Reading an antibody interface with an Immunity protein 35 domain

A leucine sits in a short helical stretch of the target, an Immunity protein 35 domain-containing protein, where both chains of a designed antibody Fv meet it. Around it lie a phenylalanine, a methionine and loops with accessible backbone. Every structure and binding outcome described here is computed, not measured.

Target sequence: MLFQDAYEAAQRYLDEHMRSTHKMEIVVASCAEYPGAWVFGYNTRRFLADGDLMATLVGNGPVVVPKDGGAIYLGSSASPIADQLA

Starting design: VH: QVQLQQSGPRLVRPSQTLSLTCAISGDSGSSSYSDYSWIRQSPSRGLEWLGRTAIGINRRNDYAVSVKSRITVNPDTSRNQFTLQLNSVTPEDTALYYCARLHAAFGIPTPAFGYWGQGTLVTVSS VL: QSALTQPASVSGSPGQSITISCTGTSSNIGGRDYVSWYQQHPDKAPKVLLYEVNKRASGVSSRFSGSKSGNTASLTISGLQAEDQADYHCSSPANSTSFVFGGGTKLTVL

This is the structural model for those sequences.
């Protein structure tokens, strides 16, 4: 799975599950490749662009895109993602 | 892994400027946002947040009301460091000074101090 | 004094559980789930234990847990050990630009 395919999948996931219920703009902020998955971090543009401490999301686990075509899901925000993917 | 190393003088005379530097090293993840603070600690006041510099798409500096007329926090991204300047110091500014960086869970910062410098005890005395 | 109120001291015996409170206002603790907790041993820098109320930093034992109700956040340490003897600090953003800390709590084990 190429990065661009994973990125587009993550964006569609955010559109369907996050952006439909949040009033602030949500953007992808980070990406990491793991052996079995691509992992995308996200937050509000207001936090990432302007440093507004009250605009950051809480409990937002990263979007996990499995390379084998499995279902896209949110990782847990309670532990390092590397431990979750092992 | 992000590490913060502090430097600067330990003795400053009243009315002078306290200047400290925090050098940043370690993990250079893909985050486009960084947020650094100065925090001080004294027996009488505990931990006290002084100010921050946040570097995202836009830059901003913010300061605690108690020091805002005297403080400047400056990033120096070309040297991977940031500085504190506190003007017109008095003995009440005697404290253990820390630099700190926001915690980043999976490359996304959250408003908590995940990384701290080693601390610099600054004494203001004539 | 401190924007967030903590008890000055708490004590417990090895194996017990203790809770440290951190009380603020609706504009800081009560307004958002951004409370963080720090452990500080003598002559050491603070070290983050919890962030976002109840999330443990990497390497932090599951004996440390956090919660929030209204304007009060709580740090609970179960199965107390001698190494838990330290100062504990809470913090939160106070608004879009600034942070505040609690006054700190000295935990004595036994």
């Amino acid at each position: 799975m190429l990065f661009q395919d994973a990125y587009e999948a993550a964006q569609r996931y955010l559109d369907e599950h996050m952006r439909s219920t949040h009033k602030m703009e949500i953007v992808v902020a980070s990406c990491a490749e793991y052996p079995g998955a691509w992992v995308f971090g996200y937050n509000t543009r207001r936090f990432l662009a302007d440093g507004d401490l009250m605009a950051t999301l809480v409990g937002n686990g990263p979007v996990v895109v499995p390379k084998d075509g499995g279902a896209i899901y949110l990782g847990s925000s309670a532990s390092p993602i590397a431990d979750q993917l092992a | 892994q992000v590490q913060l190393q502090q430097s600067g003088p330990r003795l400053v005379r009243p009315s002078q400027t306290l200047s400290l530097t925090c050098a940043i090293s370690g993990d250079s993840g893909s985050s486009s946002y960084s947020d650094y603070s100065w925090i001080r600690q004294s027996p009488s006041r505990g931990l006290e947040w002084l100010g921050r510099t946040a570097i995202g798409i836009n830059r901003r500096n913010d300061y605690a009301v108690s020091v805002k007329s005297r403080i400047t926090v400056n990033p120096d991204t070309s040297r991977n460091q940031f500085t504190l300047q506190l003007n017109s110091v008095t003995p009440e500014d005697t404290a253990l000074y820390y630099c700190a960086r926001l915690h980043a869970a999976f490359g996304i910062p959250t408003p908590a101090f995940g990384y701290w410098g080693q601390g610099t005890l600054v004494t203001v005395s004539s | 004094q401190s924007a967030l109120t903590q008890p000055a001291s708490v004590s417990g015996s090895p194996g017990q559980s203790i809770t440290i409170s951190c009380t603020g206002t609706s504009s800081n603790i009560g307004g958002r789930d951004y409370v963080s907790w720090y452990q500080q041993h003598p002559d050491k820098a603070p070290k983050v234990l919890l962030y976002e109320v109840n999330k443990r930093a990497s390497g932090v034992s599951s004996r440390f847990s956090g919660s929030k109700s209204g304007n009060t956040a709580s740090l609970t340490i179960s199965g107390l050990q001698a190494e838990d003897q330290a100062d504990y600090h809470c913090s939160s953003p106070a608004n879009s630009t600034s942070f505040v800390f609690g006054g700190g709590t000295k935990l004595t084990v036994l």

HC and LC mark the antibody's heavy and light chains, and residues with neither label belong to the target. Numbering is sequential along each chain and follows no antibody scheme. Each round makes its swaps in the reference, the best design so far.

In the starting design, HC Arg52 in CDR-H2 hydrogen-bonds to the Gly51 backbone and rests against Leu53, while HC Ile57 touches Ala49. Does the HC R52I and HC I57M variant retain less affinity than the reference? Yes, it is predicted to retain far less, and it is dropped. No reliable bound arrangement emerges. Isoleucine cannot supply arginine's hydrogen bond, a plausible cause, though either swap could contribute.

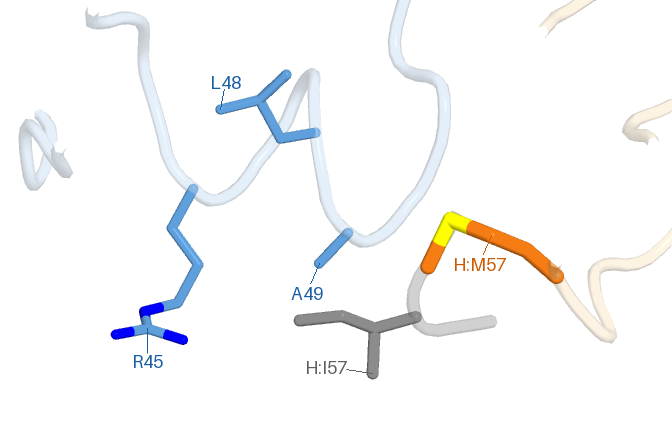
HC I57M, overlaid on the reference pose near Arg45, Leu48 and Ala49, with the old side chain gray, the new one orange and target residues blue. Only one of the repeated predictions is pictured each time, with dashes for its possible hydrogen bonds; the text follows the consensus of the predictions, so the two can differ.

HC Gly107 in CDR-H3 only grazes Ser30. Is the HC G107H variant a weaker or stronger partner? Apparently neither, by the prediction, so the reference stands. Histidine also just brushes Ser30, suggesting that there is room for a ring but little for it to grip.

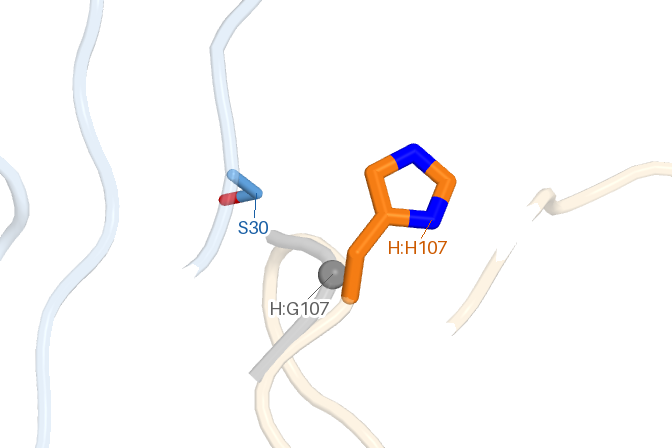
HC G107H beside target Ser30.

HC Pro109 in CDR-H3 lies against Phe47, and LC Arg32 in CDR-L1 touches Met54 and hydrogen-bonds to its backbone. Is the HC P109F and LC R32M variant a stronger binder? No, it is predicted to be weaker and is set aside. HC Phe109 keeps Phe47 and adds a backbone hydrogen bond to Thr56, while LC Met32 touches Met54 without the bond. Nearby, HC Phe106 loses Ser30 and Pro62, and HC Ile108 loses Asn43. Removing the rigid proline may unsettle CDR-H3, though that swap is not tested alone.

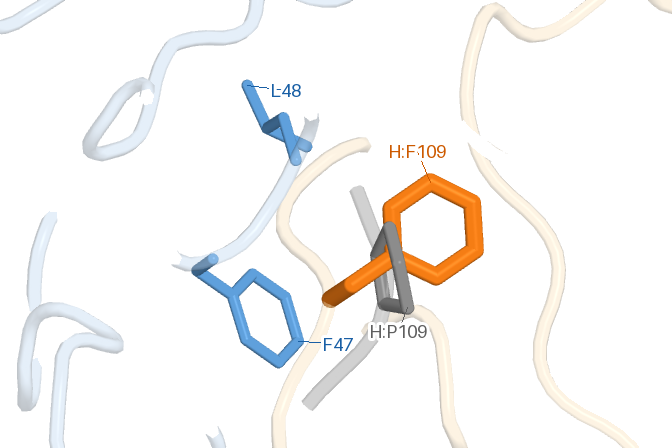
HC P109F with target Phe47 and Leu48.

LC R32K keeps the positive charge where arginine holds Met54. If this swap were made, would binding suffer? No, it is expected to hold steady, and the reference is unchanged. Lysine scarcely reaches Met54, HC Ile108 leaves Tyr42, and LC Asp33 leaves Val58. These contacts seem to count for little.

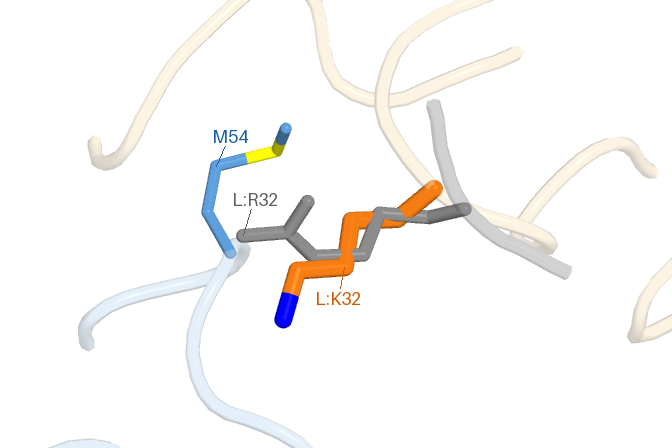
LC R32K beside target Met54.

HC R52L replaces only the arginine that bonds to Gly51 and leans on Leu53. Does this variant retain less affinity? Yes, far less in the prediction, so arginine stays. The antibody has no dependable placement on the target. Leucine is hydrophobic but shorter and has no side-chain donor, which suggests that this position needs arginine's reach, charge or hydrogen bonding.

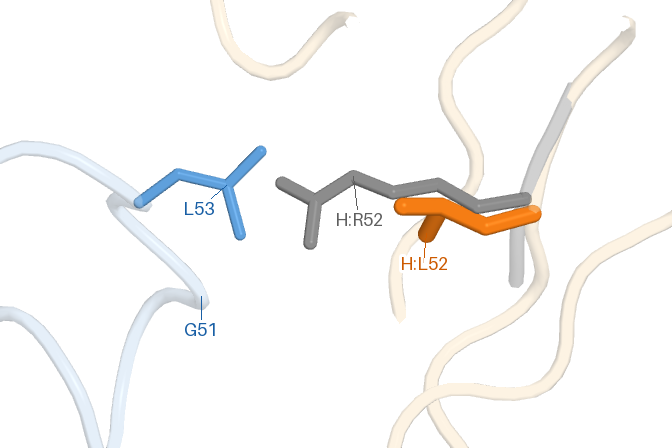
HC R52L, overlaid on the reference pose near Gly51 and Leu53.

LC Phe99 in CDR-L3 presses on Leu53, next to where LC Arg32 holds Met54. Is the LC R32G and LC F99N variant a weaker or stronger partner? Neither, as modelled, and it is not adopted. Glycine makes no lasting contact, asparagine only skims Leu53, and HC Ile108 loses Tyr42. LC Pro93 picks up Met54, which may partly compensate.

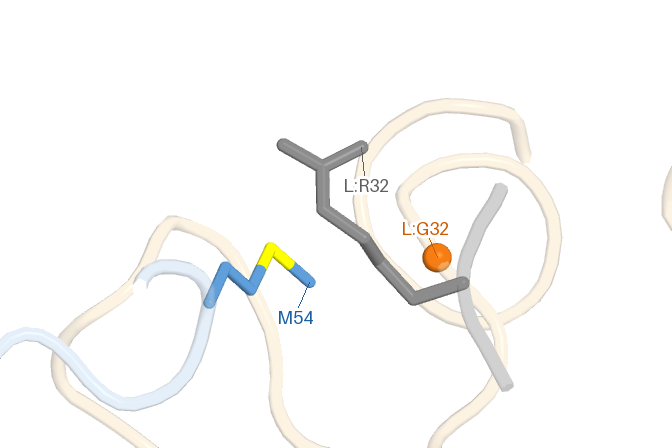
LC R32G beside target Met54.

HC Ile57 touches Ala49, and HC Ile108 in CDR-H3 lies across the strand residues Gly41, Tyr42 and Asn43. Is the HC I57E and HC I108V variant a stronger binder? Yes, it is predicted to be stronger and becomes the reference. Glutamate keeps Ala49 and forms a salt bridge with Arg45, while the smaller valine keeps Gly41 and Asn43. The gain could come from the charge pairing, an easier fit against the strand, or both.

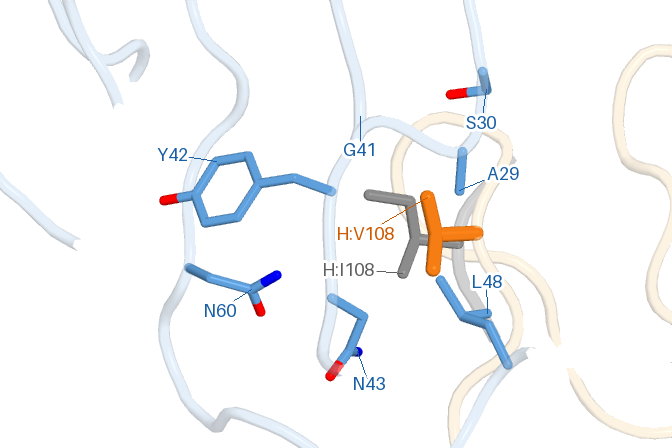
HC I108V among target Ala29, Gly41, Tyr42, Asn43 and Leu48.

HC Ser30 in CDR-H1 lightly brushes the target's own Ser30, and HC Arg52 still holds Gly51 and Leu53. If HC S30R and HC R52Y were made, would binding suffer? Yes, predicted binding would suffer badly, so neither is kept. The modelled complex is too uncertain to read. Tyrosine can donate a hydrogen bond, but its stiff ring probably cannot mimic arginine's geometry. The share due to HC S30R is unknown.

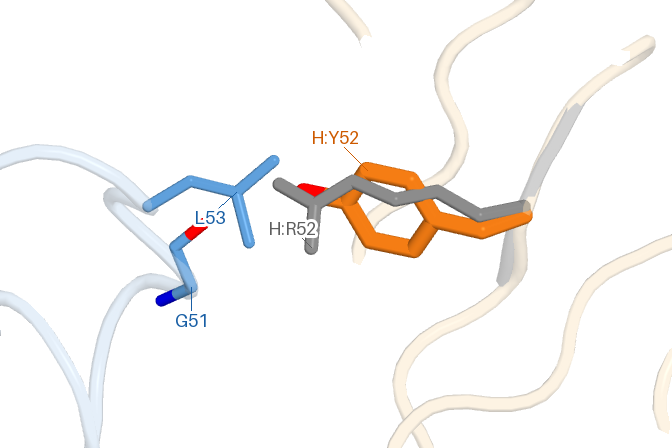
HC R52Y, overlaid on the reference pose near Gly51 and Leu53.

HC Arg60 in CDR-H2 hydrogen-bonds to the Asp50 backbone and touches Gly51, whereas LC Asn95 in CDR-L3 grazes Leu53 and Met54. Does the HC R60T and LC N95F variant retain less affinity? Yes, its computed affinity is far lower, and it is discarded. No trustworthy pose results. Threonine is probably too short to reach that backbone and removes a positive charge near Asp50 and Asp52, but the new phenylalanine could also crowd the interface.

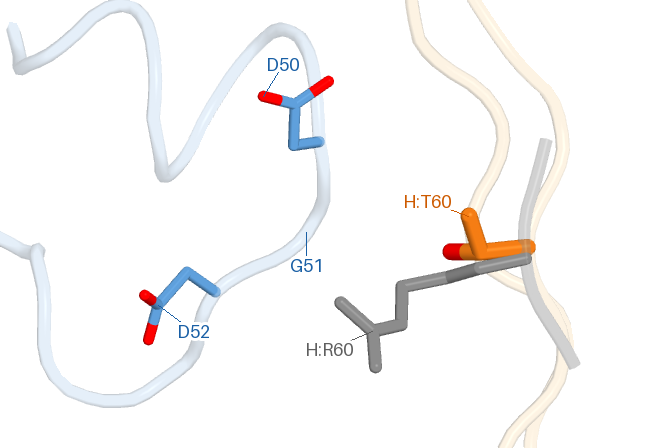
HC R60T, overlaid on the reference pose near Asp50, Gly51 and Asp52.

HC Phe106 in CDR-H3 nestles against Pro62, Ser77 and Ile81, with its backbone bonded to Ser30, while HC Arg52 engages Gly51 and Leu53. Is the HC R52S and HC F106L variant a weaker or stronger partner? Much weaker, it appears from the prediction, and the reference stands. No binding mode is clear. Losing the arginine may be explanation enough, so this says little about HC Leu106.

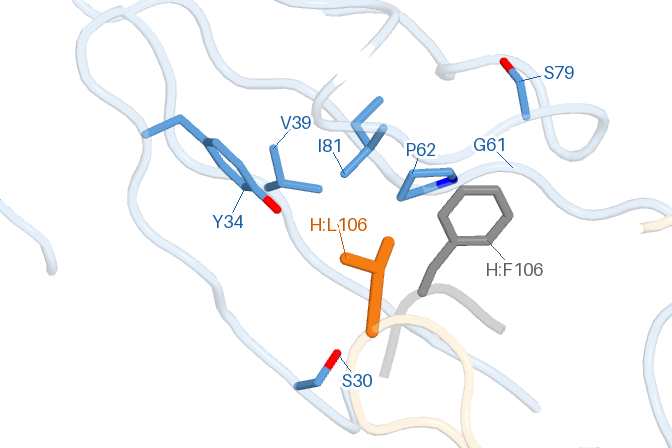
HC F106L with target Ser30, Pro62, Ser79 and Ile81.

HC Ala104 in CDR-H3 has no consistent contact with the target. Is the HC A104L variant a stronger binder? Yes, stronger by the prediction, and it becomes the reference. Leucine makes no lasting contact either, although HC Val108 gains Ala29 and LC Asp33 loses Val58. The contacts do not clearly explain the gain; an effect on loop shape is one possibility.

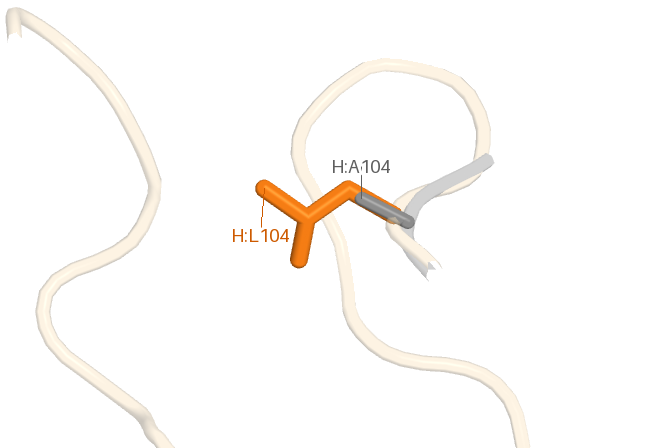
HC A104L, with no target residue close enough to draw.

HC Val108 now sits among Ala29, Gly41, Tyr42 and Leu48. If HC V108H were made, would binding suffer? Yes, it is expected to suffer greatly, so valine stays. Histidine trades that packing for a hydrogen bond to Asn60. HC Tyr33 shifts from Ala29 and Ala49 to Phe47 and Gly51, and HC Leu102 loses Phe47. This patch accepts isoleucine and valine, so it seems to prefer an aliphatic side chain to a polar ring.

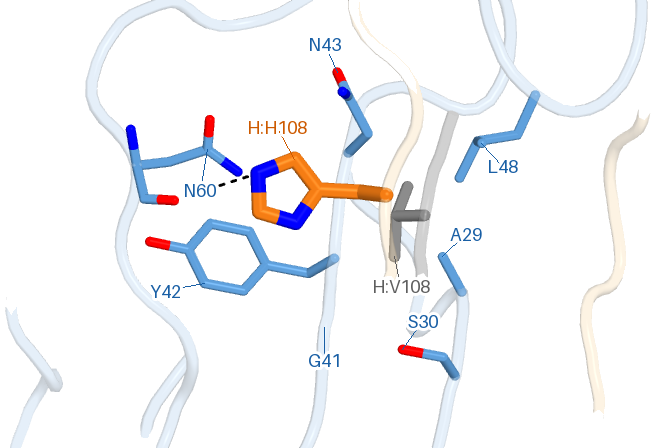
HC V108H among target Ala29, Gly41, Tyr42, Leu48 and Asn60.

HC Gly56 in CDR-H2 makes no regular contact. LC Tyr34 in CDR-L1 touches Met54, Thr56 and Val58 and hydrogen-bonds to the Met54 and Thr56 backbones. Does the HC G56S and LC Y34F variant retain less affinity? No, it is predicted to hold more, and both swaps join the reference. Serine grazes Ala49, and phenylalanine keeps Thr56 and Val58 without the hydroxyl's bonds. HC Pro111 gains Phe47 and Leu53, and HC Arg52 takes over packing against Gly51 from HC Arg60. The HC Glu57 salt bridge disappears, as does the backbone bond from HC Asn58 to Ala49. Closer packing may outweigh the lost polar contacts, but neither swap can be credited alone.

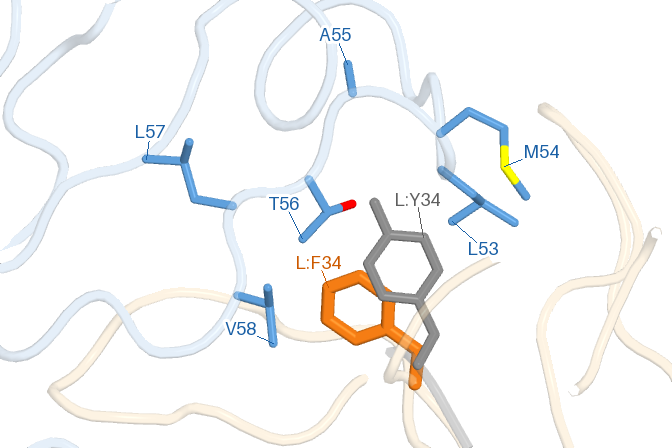
LC Y34F along the target stretch from Leu53 to Val58.

In CDR-H3, HC Pro109 now meets Phe47 and Leu48, and HC Pro111 meets Phe47, Leu53 and Thr56. Is the HC P109L and HC P111M variant a weaker or stronger partner? Far weaker, as computed, so the prolines remain. HC Leu109 loses Leu48, HC Met111 and HC Leu102 lose Phe47, and contacts shift around HC Tyr33 and CDR-H2. Both replacements are hydrophobic, so the missing ingredient is probably proline's compact shape or stiffness, at one position or both.

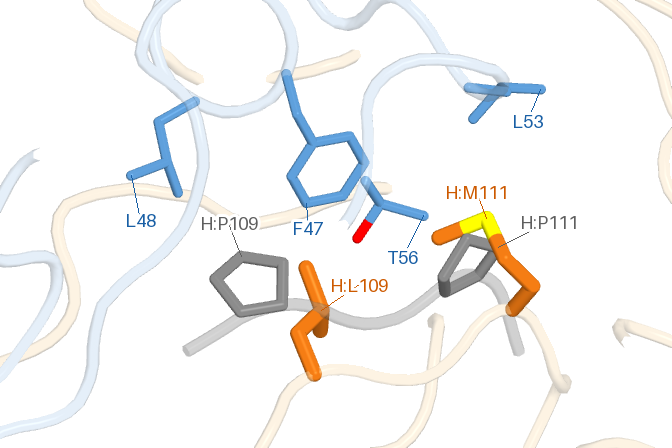
HC P109L and HC P111M with target Phe47, Leu48, Leu53 and Thr56.

LC Asn28 in CDR-L1 has no stable partner on the target. Is the LC N28D variant a stronger binder? No, it is predicted to bind about as well and is not carried forward. Aspartate finds no partner either, so its charge probably lies too far away to matter.

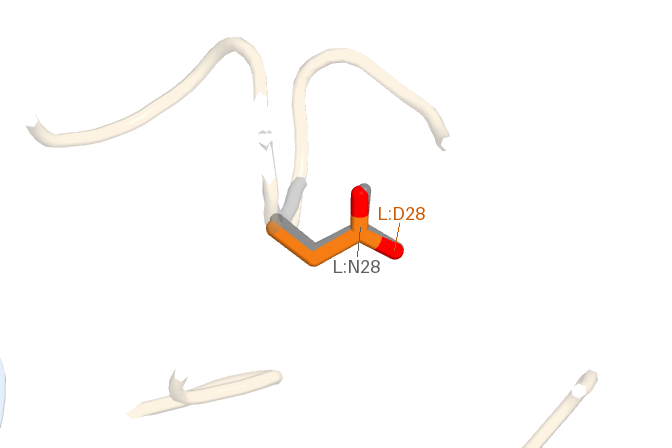
LC N28D, with no target residue near enough to show.

In CDR-L3, LC Ser96 hydrogen-bonds to Asp52 and pairs backbone to backbone with Leu53, which LC Phe99 also touches. If LC S96F and LC F99V were made, would binding suffer? Yes, modelled binding would suffer severely, and the pair is rejected. LC Phe96 keeps the backbone bond and reaches Met54 but loses Asp52, while valine hardly meets Leu53. Since an earlier variant tolerates LC F99N, suspicion falls on replacing the small polar serine, though that swap is not isolated.

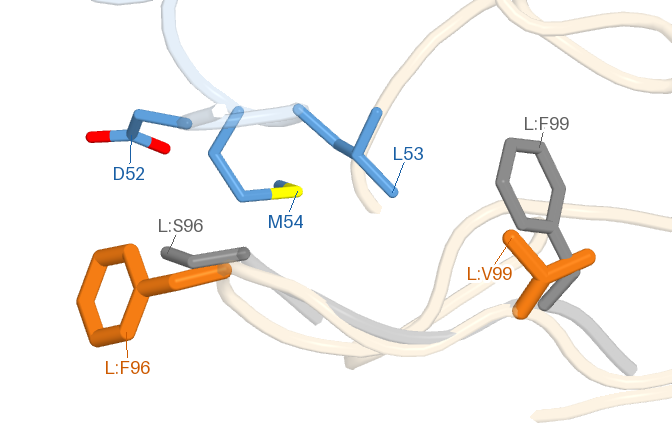
LC S96F and LC F99V with target Asp52, Leu53 and Met54.

LC Arg32 now bonds to the Met54 and Thr56 backbones and rests on Met54, while LC Asn95 skims Leu53 and Met54. Does the LC R32L and LC N95G variant retain less affinity? No, it is predicted to retain about the same, leaving the reference in place. Leucine only brushes Met54, and glycine keeps asparagine's faint contacts. Both side chains appear dispensable.

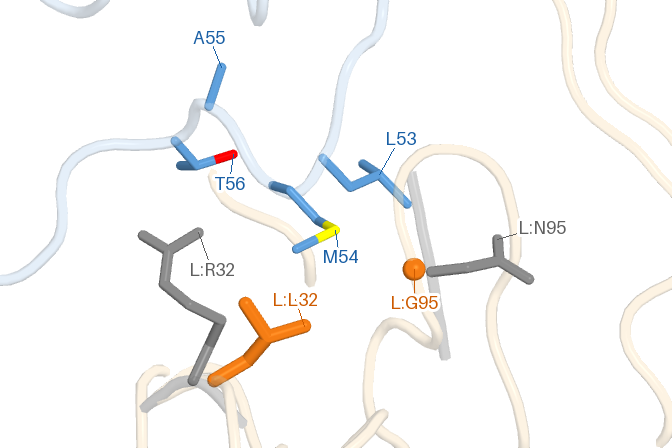
LC R32L and LC N95G near target Leu53, Met54, Ala55 and Thr56.

LC Tyr51 is a framework residue with no sustained target contact, unlike LC Arg32 at Met54 and Thr56. Is the LC R32K and LC Y51F variant a weaker or stronger partner? Apparently neither, in the prediction, and the reference holds. Lysine reproduces arginine's contacts and phenylalanine stays clear of the target, which likely explains the even result.

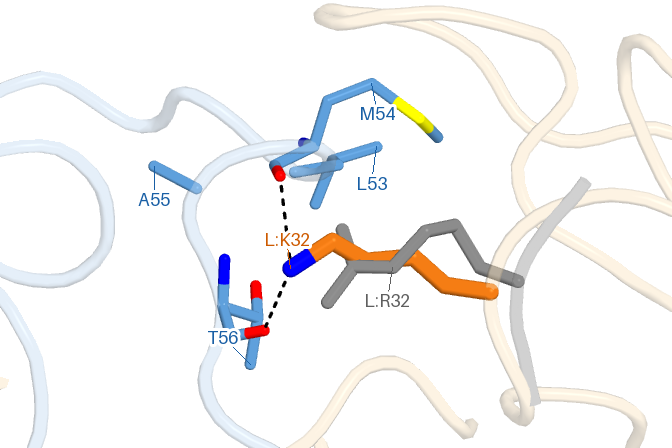
LC R32K near target Leu53, Met54, Ala55 and Thr56.

The best design overall carries HC G56S, HC I57E, HC A104L, HC I108V and LC Y34F, and is predicted to bind far better than the start.

Final design: VH: QVQLQQSGPRLVRPSQTLSLTCAISGDSGSSSYSDYSWIRQSPSRGLEWLGRTAISENRRNDYAVSVKSRITVNPDTSRNQFTLQLNSVTPEDTALYYCARLHLAFGVPTPAFGYWGQGTLVTVSS VL: QSALTQPASVSGSPGQSITISCTGTSSNIGGRDFVSWYQQHPDKAPKVLLYEVNKRASGVSSRFSGSKSGNTASLTISGLQAEDQADYHCSSPANSTSFVFGGGTKLTVL

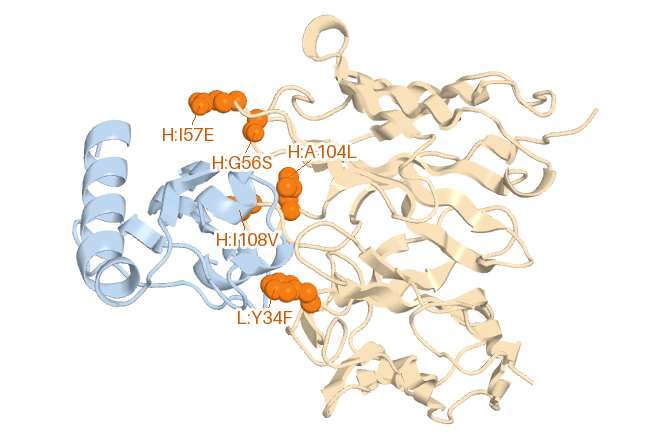
The whole final complex, with the target pale blue, the antibody pale orange and side chains that differ from the start as orange spheres.

What, then, does this target want? Along Asp50 to Leu53, the predictions favor well-placed hydrogen-bond donors. The clearest is HC Arg52, where every variant tried fares far worse, including a lone swap. HC Arg60 and the small LC Ser96 also look worth keeping, though their evidence comes from paired swaps.

Over Phe47, Leu48 and the neighboring strands, the predictions favor compact nonpolar side chains: HC Val108, HC Pro109 and HC Pro111, with HC Leu104 apparently helping indirectly. HC Phe106 covers Pro62 and Ile81, although its worth is not tested alone. An aromatic ring without a hydroxyl suffices at LC 34, at least alongside HC Ser56, and HC Glu57 is favored together with HC Val108 even though its salt bridge does not persist.

LC 32 accepts varied side chains, and the swaps tried at LC 28, LC 51 and HC 107 change little. The predictions argue against replacing the CDR-H2 arginines, exchanging the CDR-H3 prolines for larger residues, putting a polar ring at HC 108 and, more tentatively, adding aromatic bulk at LC 95 or LC 96.